# A nanobody against a stage 0 sporulation protein A homolog

A tyrosine sits between a glutamate and a lysine in one loop of this bacterial target, a stage 0 sporulation protein A homolog. Nearby, a strand offers backbone hydrogen bonds and hydrophobic side chains. Every structure and outcome described here came from computation, with nothing measured experimentally.

Target: MKNGPTSLIIIVEDSPEDFDTTLRAFKKAGMKNNILRFEMGDECLDYLMGRGEYEGKRNELPGLIMLDLNLPGTGGKDVLKIIKSDVNLKKIPVVVLTTSNDLRDIENCYQLGANSYIQKPVSFEGFTLAIKKLKEYWFEIAILPTQG

Starting nanobody: DVQLVESGGGLVQPGGSLRLSCAASGRISSSDTIGWFRQAPGKEREFVVAIRKSVIRIDAVSLEGRFTISRDNAKNTVYLQINSLRPEDTAVYYCASAEPKTGPLSTKPEDYDYWGQGTLVTVSS

A model of the two together, with the target as the first chain:
Amino acid sequence: MKNGPTSLIIIVEDSPEDFDTTLRAFKKAGMKNNILRFEMGDECLDYLMGRGEYEGKRNELPGLIMLDLNLPGTGGKDVLKIIKSDVNLKKIPVVVLTTSNDLRDIENCYQLGANSYIQKPVSFEGFTLAIKKLKEYWFEIAILPTQG
Amino acid sequence: DVQLVESGGGLVQPGGSLRLSCAASGRISSSDTIGWFRQAPGKEREFVVAIRKSVIRIDAVSLEGRFTISRDNAKNTVYLQINSLRPEDTAVYYCASAEPKTGPLSTKPEDYDYWGQGTLVTVSS
């Protein structure tokens, strides 16, 4: 089962500080999942698609991807578009993290197939609550409709 | 072949820190996965953390933010920094390597091809 308590979660985040904050929020929310962290969108895509140094390998697919839009190199929106265009990857839930408060950016992410959106910066308490809801939604409860 | 030699274990007080080293030699590159496992008395060997290039895999126990892995490619050495040590961290710590093939950054011991002898970490109570 991809979305169990031991499901892999991929985090694509180039900031060590933001990654540490995410880990602390995961701990406080009681997340038990293994974490695979990429600093670069290209490396994440290579892992997911079996390209480059991951060629010829059956890589464990995640039950959830947390994707920062502000990445060096290949931008987060392009990563999202590629994931959601792939027949084997498009079913993986993607939660987008962004500093943007521009409604057009948010709407664009949903049009590209993002499953949820978390705006940065958010208080640690607010972030922890969001993570707790992700835990309940994606790892403890069956698929629930997302309405906007 | 790959040889791995762990060092840096020892006796520490709770709250202390240790830096474990895994020196690798032989046919190994940054494309190989280097993982850290540990085995407490009477328990199975469990995954702690792994690195391949700049990519890091962490299991739930590492989510406490106390374990940090890093790599010095010039020395072919991987480090495991353990902070805020607790008595339950007492274990033999092993480094292991896996060539780039199906299952990189695996948490399963059987996916790793080469193993060091281990280094003992004892946290007094």

Numbering runs sequentially along each chain and follows no antibody convention. In the starting model, the binder's CDR2 paired with the target's strand at Ile35 and Arg37, while both CDR2 and CDR3 reached the target's loop bearing Glu53, Tyr54 and Lys57. Each mutant was made from the running best and compared with it. All changes were in the binder.

## Serine in place of Pro100, proline in place of Gly103

In CDR3, the backbone of Pro100 hydrogen-bonded to the target's Lys57, and Gly103 grazed the target's Lys57, Arg58 and Asn59. The mutant was predicted to stabilize the complex and became the running best. Ser100 kept the bond, and Pro103 only brushed the target's Arg58. These contacts explain little, though relocating a rigid proline may have favored a suitable loop shape.

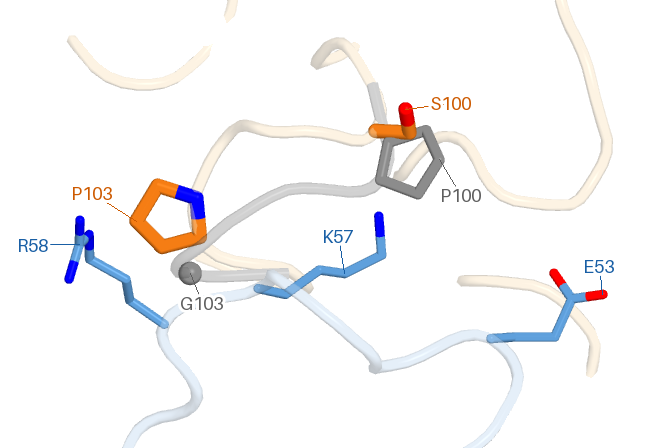
Serine in place of Pro100 and proline in place of Gly103 near the target's Glu53, Lys57 and Arg58, with old side chains gray, new ones orange and target residues blue. The close-ups each come from a single predicted structure, whose polar contacts are dashed; some don't hold up in repeat predictions, and the text doesn't count them.

## Leucine in place of Ile56, alanine in place of Pro104

Ile56 in CDR2 paired through its backbone with the target's Arg37, and Pro104 in CDR3 rested on the target's Lys57. Together the changes were predicted to stabilize the complex, and both were carried forward.

Leu56 preserved the pairing, while Ala104 lay against the target's Tyr54 and made a backbone hydrogen bond to the target's Asn59. Alanine has the amide hydrogen that proline lacks, which may have helped, although neither change was tested alone. Other contacts shifted too: the binder's Arg52 gained a salt bridge to the target's Glu43, and Ser100 lost its bond in this model.

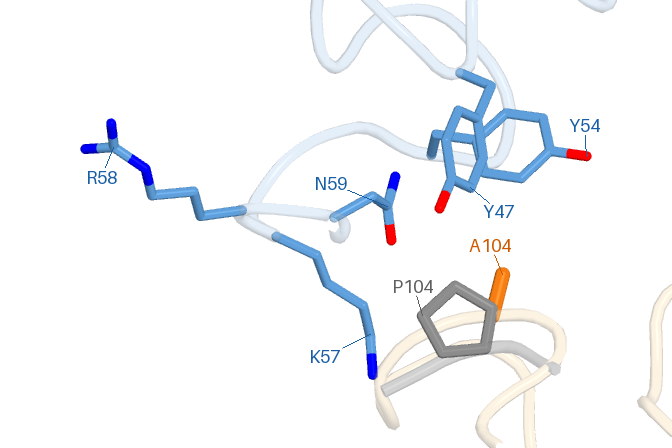
Alanine in place of Pro104, with the target's Tyr47, Tyr54, Lys57, Arg58 and Asn59.

## Glutamate in place of Ala98

Ala98 in CDR3 had no lasting contact with the target. Glutamate was predicted to stabilize the complex, giving a new running best. It formed a salt bridge with the target's Lys57, and the binder's Pro103 and Ala104 settled against the same target loop. Pairing with the lysine probably outweighed the loss of the bridge from the binder's Arg52 to the target's Glu43.

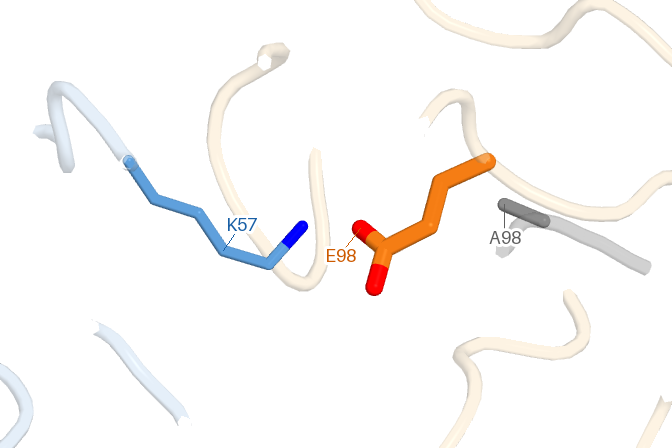
Glutamate in place of Ala98, with the target's Lys57.

## Valine in place of Arg52, arginine in place of Lys53

In CDR2, Arg52 lay on the target's Tyr54 and hydrogen-bonded to the backbone of the target's Glu53, whose side chain formed a salt bridge with the binder's Lys53. This mutant was predicted to destabilize the complex severely and was set aside. No reliable binding arrangement emerged. Valine lacks arginine's reach and hydrogen-bond donors, a plausible cause, but this pair alone could not assign blame.

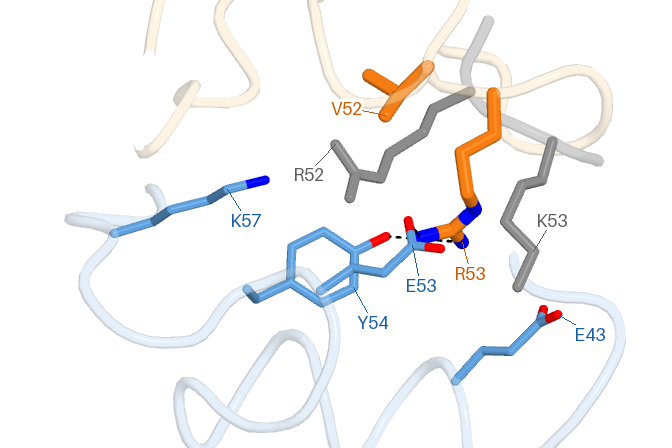
Valine in place of Arg52 and arginine in place of Lys53, with the target's Glu43, Glu53, Tyr54 and Lys57.

## Phenylalanine in place of Leu56, aspartate in place of Glu98

Leu56 supplied backbone pairing with the target's Arg37, and Glu98 the salt bridge to the target's Lys57. The pair of changes was predicted to destabilize the complex greatly, so neither was kept. Phe56 retained the pairing and added packing on the target's Phe19 and Arg37, but Asp98 lost steady contact. Aspartate, one methylene shorter, probably could not reach the lysine, though the bulky ring may also have cost something.

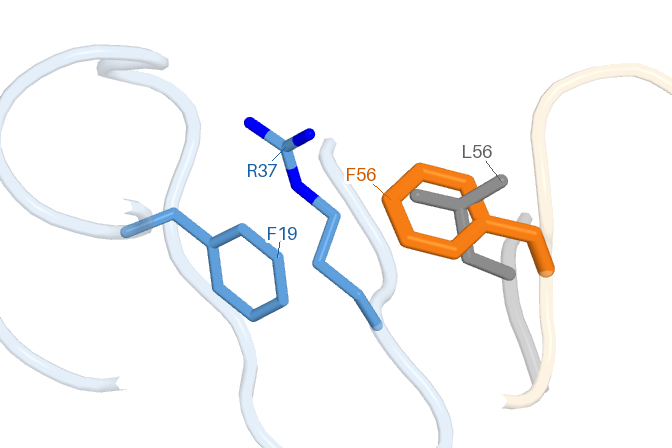
Phenylalanine in place of Leu56, with the target's Phe19 and Arg37.

## Aspartate in place of Ser31, lysine in place of Ser54

Ser31 in CDR1 skimmed the target's Glu53, and Ser54 in CDR2 skimmed the target's Arg37 and Glu39. A large predicted destabilization left the running best unchanged. Asp31 made no stable contact, while Lys54 lay against the target's Glu39 without a salt bridge. Either newcomer may have met a like charge on the target: the aspartate at Glu53, the lysine at Arg37.

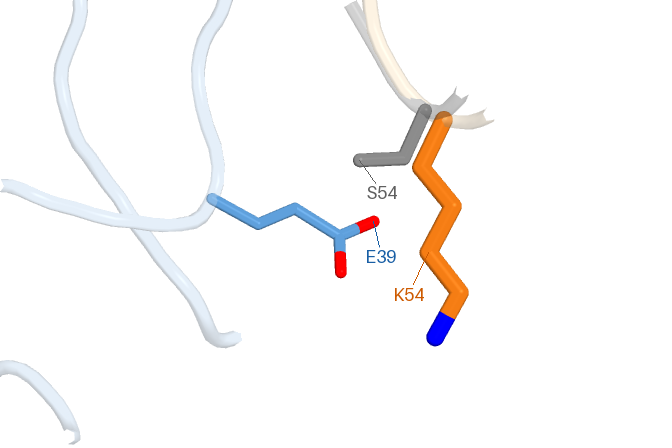
Lysine in place of Ser54, with the target's Glu39.

## Proline in place of Ser31, glutamate in place of Asp59

Ser31 had only light contact with the target's Glu53, as did Asp59 in CDR2 with the target's Asn34. The mutant was predicted to destabilize the complex and was dropped. Pro31 packed on that glutamate and Glu59 hydrogen-bonded to the asparagine, but the binder's Arg57 lost its own bond and packing there. The new hydrogen bond may simply have displaced a more useful one.

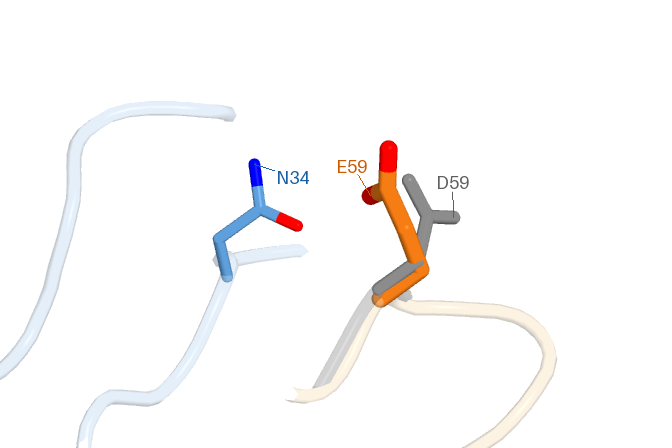
Glutamate in place of Asp59, with the target's Asn34.

## Threonine in place of Arg52, glycine in place of Asp59

Arg52 engaged the target's Glu53 and Tyr54, whereas Asp59 hardly reached the target's Asn34. These changes were predicted to destabilize the complex strongly and were discarded. Thr52 held no steady contact, Gly59 remained marginal, and the binder's Lys53 and Pro103 lost packing on the target's loop. New contacts with the target's Phe19 and Lys32 did not compensate. As with valine, a short residue at binder position 52 seemed unable to hold the loop, although glycine may also have loosened CDR2.

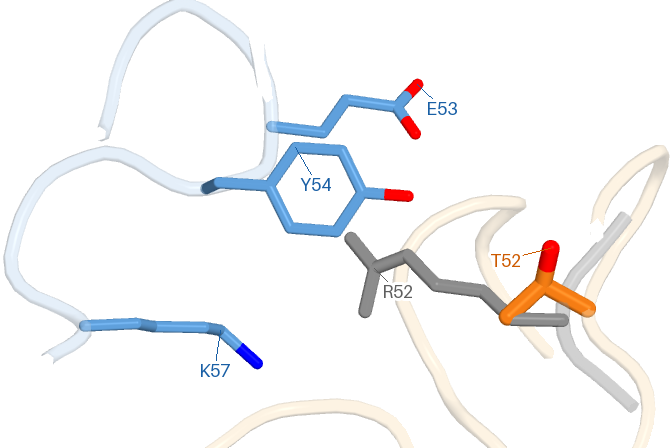
Threonine in place of Arg52, with the target's Glu53, Tyr54 and Lys57.

## Alanine in place of Ser54, tryptophan in place of Ser100

Ser54 lay at the fringe of the target's Arg37 and Glu39, and the backbone of Ser100 was again bonded to the target's Lys57 in the running best's model. The prediction was a severe destabilization, and the mutant was abandoned. It could not be placed on the target with confidence. Tryptophan may have crowded the target's loop, but an effect of the alanine could not be excluded.

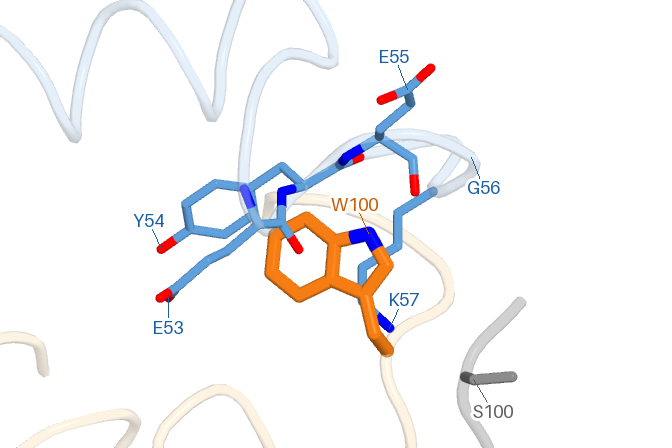
Tryptophan in place of Ser100, laid onto the earlier design's pose beside the target's loop from Glu53 to Lys57.

## Tryptophan in place of Leu105

Leu105 in CDR3 packed against Leu36 on the target's strand. Tryptophan was predicted to destabilize the complex, so leucine stayed. The indole touched the target's Leu36, Phe38, Tyr47 and Tyr54, yet the binder's Arg57 lost its hydrogen bond to the target's Asn34. The larger ring may have gained its contacts by disturbing the fit nearby.

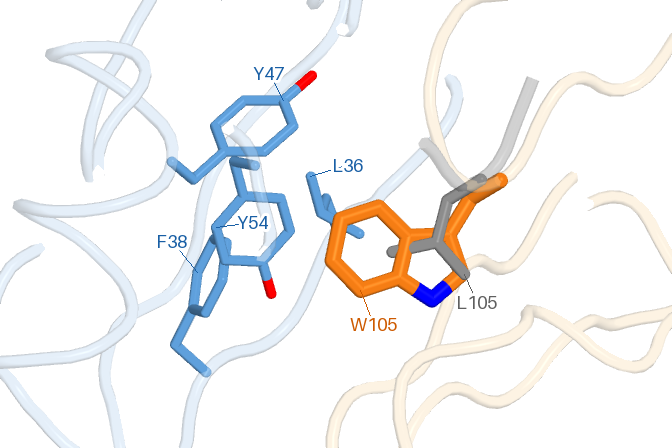
Tryptophan in place of Leu105, with the target's Leu36, Phe38, Tyr47 and Tyr54.

## Histidine in place of Leu105

Histidine was next substituted for the same leucine, which rested on the target's Leu36. It was predicted to destabilize the complex greatly and was not retained. His105 touched the target's Leu36 and Tyr47 and hydrogen-bonded to the target's Tyr54, while the binder's Pro103 slipped off the target's Arg58. Both rings tried here apparently fitted less well than leucine, and burying polar imidazole probably added a penalty.

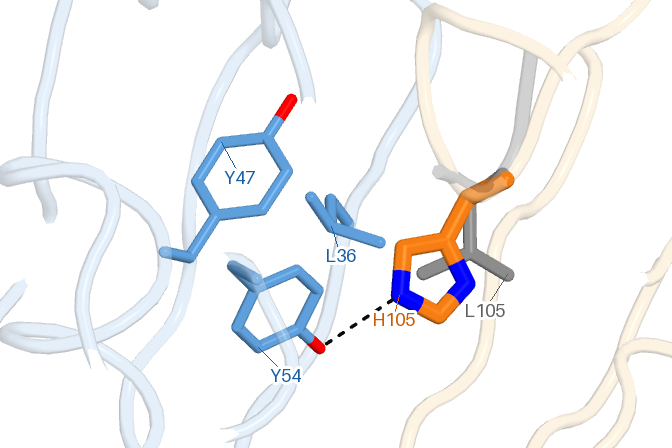
Histidine in place of Leu105, with the target's Leu36, Tyr47 and Tyr54.

## Glycine in place of Thr102

Thr102 in CDR3 made only glancing contact with the target's Lys57. Glycine was predicted to stabilize the complex, and this mutant became the running best. The contacts did not show why: Gly102 was just as peripheral, and the binder's Pro103 lost packing on the target's Arg58. Glycine's backbone freedom may have relieved strain in CDR3.

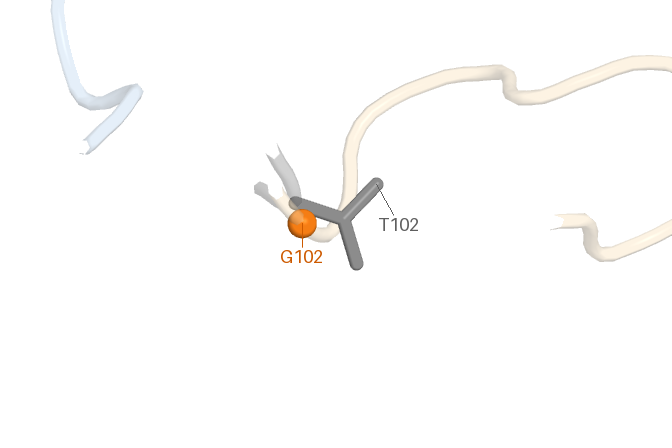
Glycine in place of Thr102, with no target residue near enough to be drawn.

## Arginine in place of Lys53

The binder's Lys53 lay against the target's Glu43 and Glu53, forming a salt bridge with the latter. Arginine left predicted stability essentially unchanged, and lysine was kept. Arg53 packed on both glutamates but bridged to Glu43, apparently an even trade. This tolerance suggested that valine at position 52 had caused the earlier double mutant's setback.

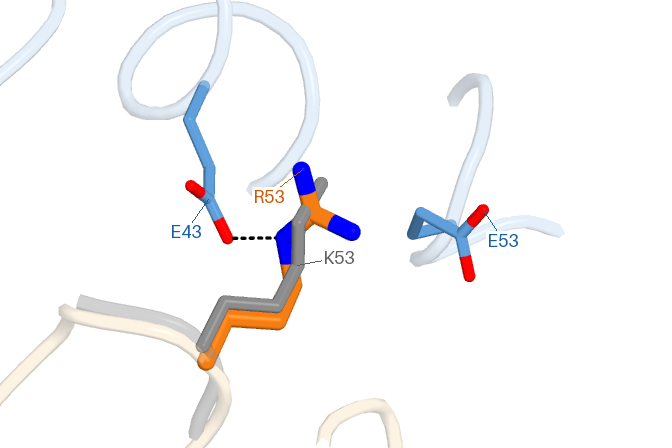
Arginine in place of Lys53, with the target's Glu43 and Glu53.

## Arginine in place of Lys53, threonine in place of Ser54

The binder's Lys53 bridged to the target's Glu53, and Ser54 brushed the target's Arg37, Glu39 and Glu43. The mutant was predicted neither to stabilize nor to destabilize the complex appreciably, so the running best stood. Arginine again switched its bridge to the target's Glu43, and threonine kept serine's light contacts. There seemed to be room for an extra methyl group, but nothing to gain from it.

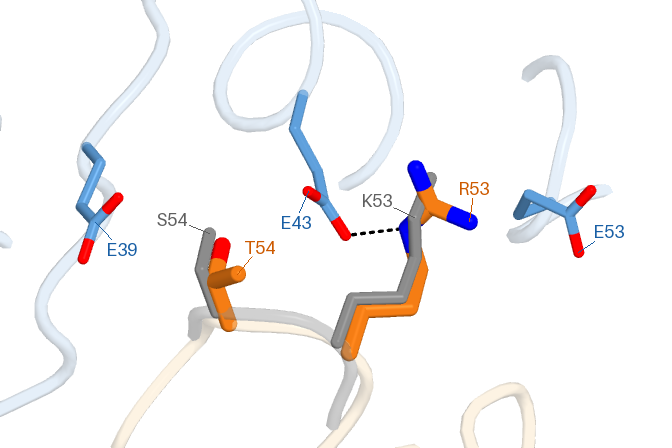
Arginine in place of Lys53 and threonine in place of Ser54, with the target's Glu39, Glu43 and Glu53.

## Tyrosine in place of Ile58

Ile58 in CDR2 paired with the backbone of the target's Ile35 and packed on the target's helical Phe19. Tyrosine was predicted to destabilize the complex and was passed over. It kept both contacts and also reached the target's Leu23, so lost contacts were not the explanation. Isoleucine's preference for strands or its compact, nonpolar shape may have suited the spot better.

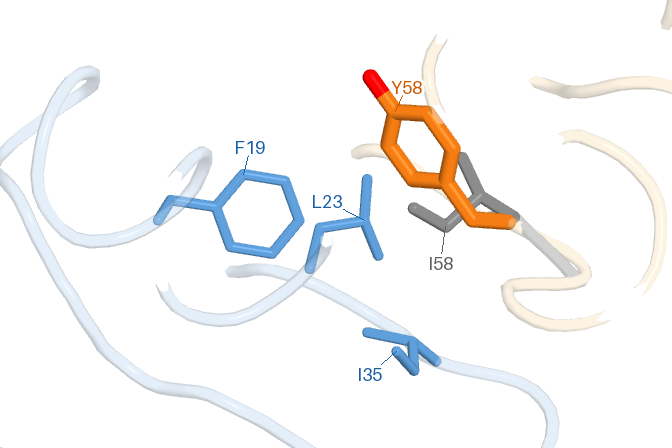
Tyrosine in place of Ile58, with the target's Phe19, Leu23 and Ile35.

## Phenylalanine in place of Arg57

Arg57 in CDR2 packed on the target's Leu8, Asn34 and Leu36, hydrogen-bonded to that asparagine and formed a salt bridge with the target's Glu60. With phenylalanine, the complex was predicted to be far less stable, and arginine remained. The ring preserved the packing but neither polar interaction, which probably explained much of the loss. The binder's Ser31 and Ala104 also lost hydrogen bonds, although its Arg52 gained a salt bridge to the target's Glu53.

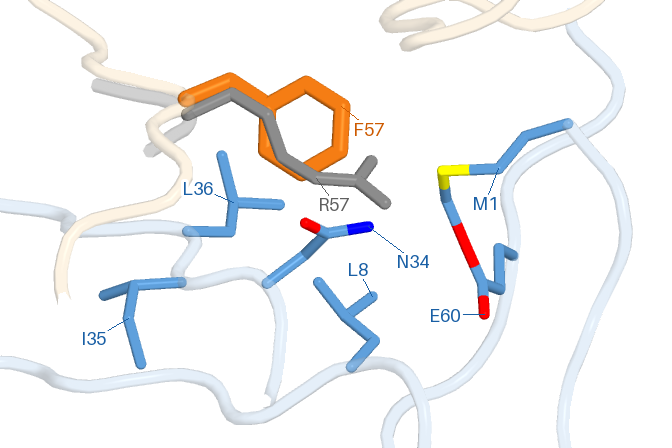
Phenylalanine in place of Arg57, with the target's Leu8, Asn34, Leu36 and Glu60.

## The final design

The best design overall was the mutant that introduced Gly102, which also carried Leu56, Glu98, Ser100, Pro103 and Ala104. It was predicted to form a far more stable complex than the starting nanobody, with a confidently modelled interface.

Final nanobody: DVQLVESGGGLVQPGGSLRLSCAASGRISSSDTIGWFRQAPGKEREFVVAIRKSVLRIDAVSLEGRFTISRDNAKNTVYLQINSLRPEDTAVYYCASEESKGPALSTKPEDYDYWGQGTLVTVSS

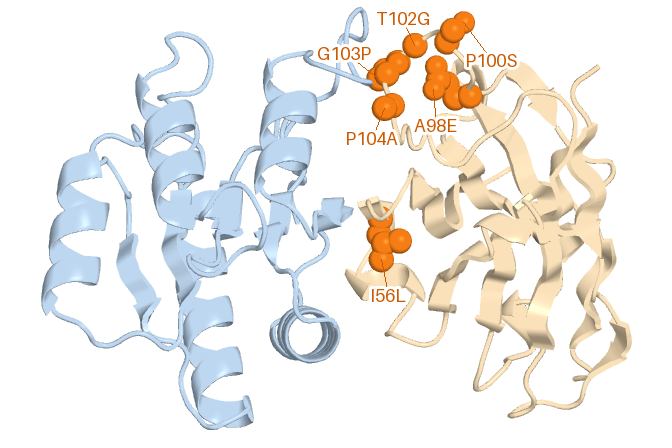
The whole final complex, with the target pale blue, the binder pale orange and the side chains that differ from the start as orange spheres.

## What the target wants from a binder

Along the target's strand, the predictions favored backbone pairing from aliphatic binder residues at 56 and 58, with Val55 against the target's Phe38 and Leu105 against the target's Leu36. They favored arginine at binder position 57, where it combined packing with polar bonds to the target's Asn34 and Glu60.

At the target's loop, they favored long charged side chains on the binder: arginine at 52 for the target's Glu53 and Tyr54, lysine or arginine at 53 for the neighboring glutamates, and glutamate at 98 for the target's Lys57. The preferred CDR3 had small residues at 100, 102 and 104 around a proline at 103.

The predictions argued against aromatic rings at binder positions 57, 58 and 105, even where they added contacts. On the weaker evidence of paired changes, they also discouraged shortening Arg52 or Glu98, adding bulk at 56 or 100, and replacing Ser31, Ser54 or Asp59 with a different charged residue.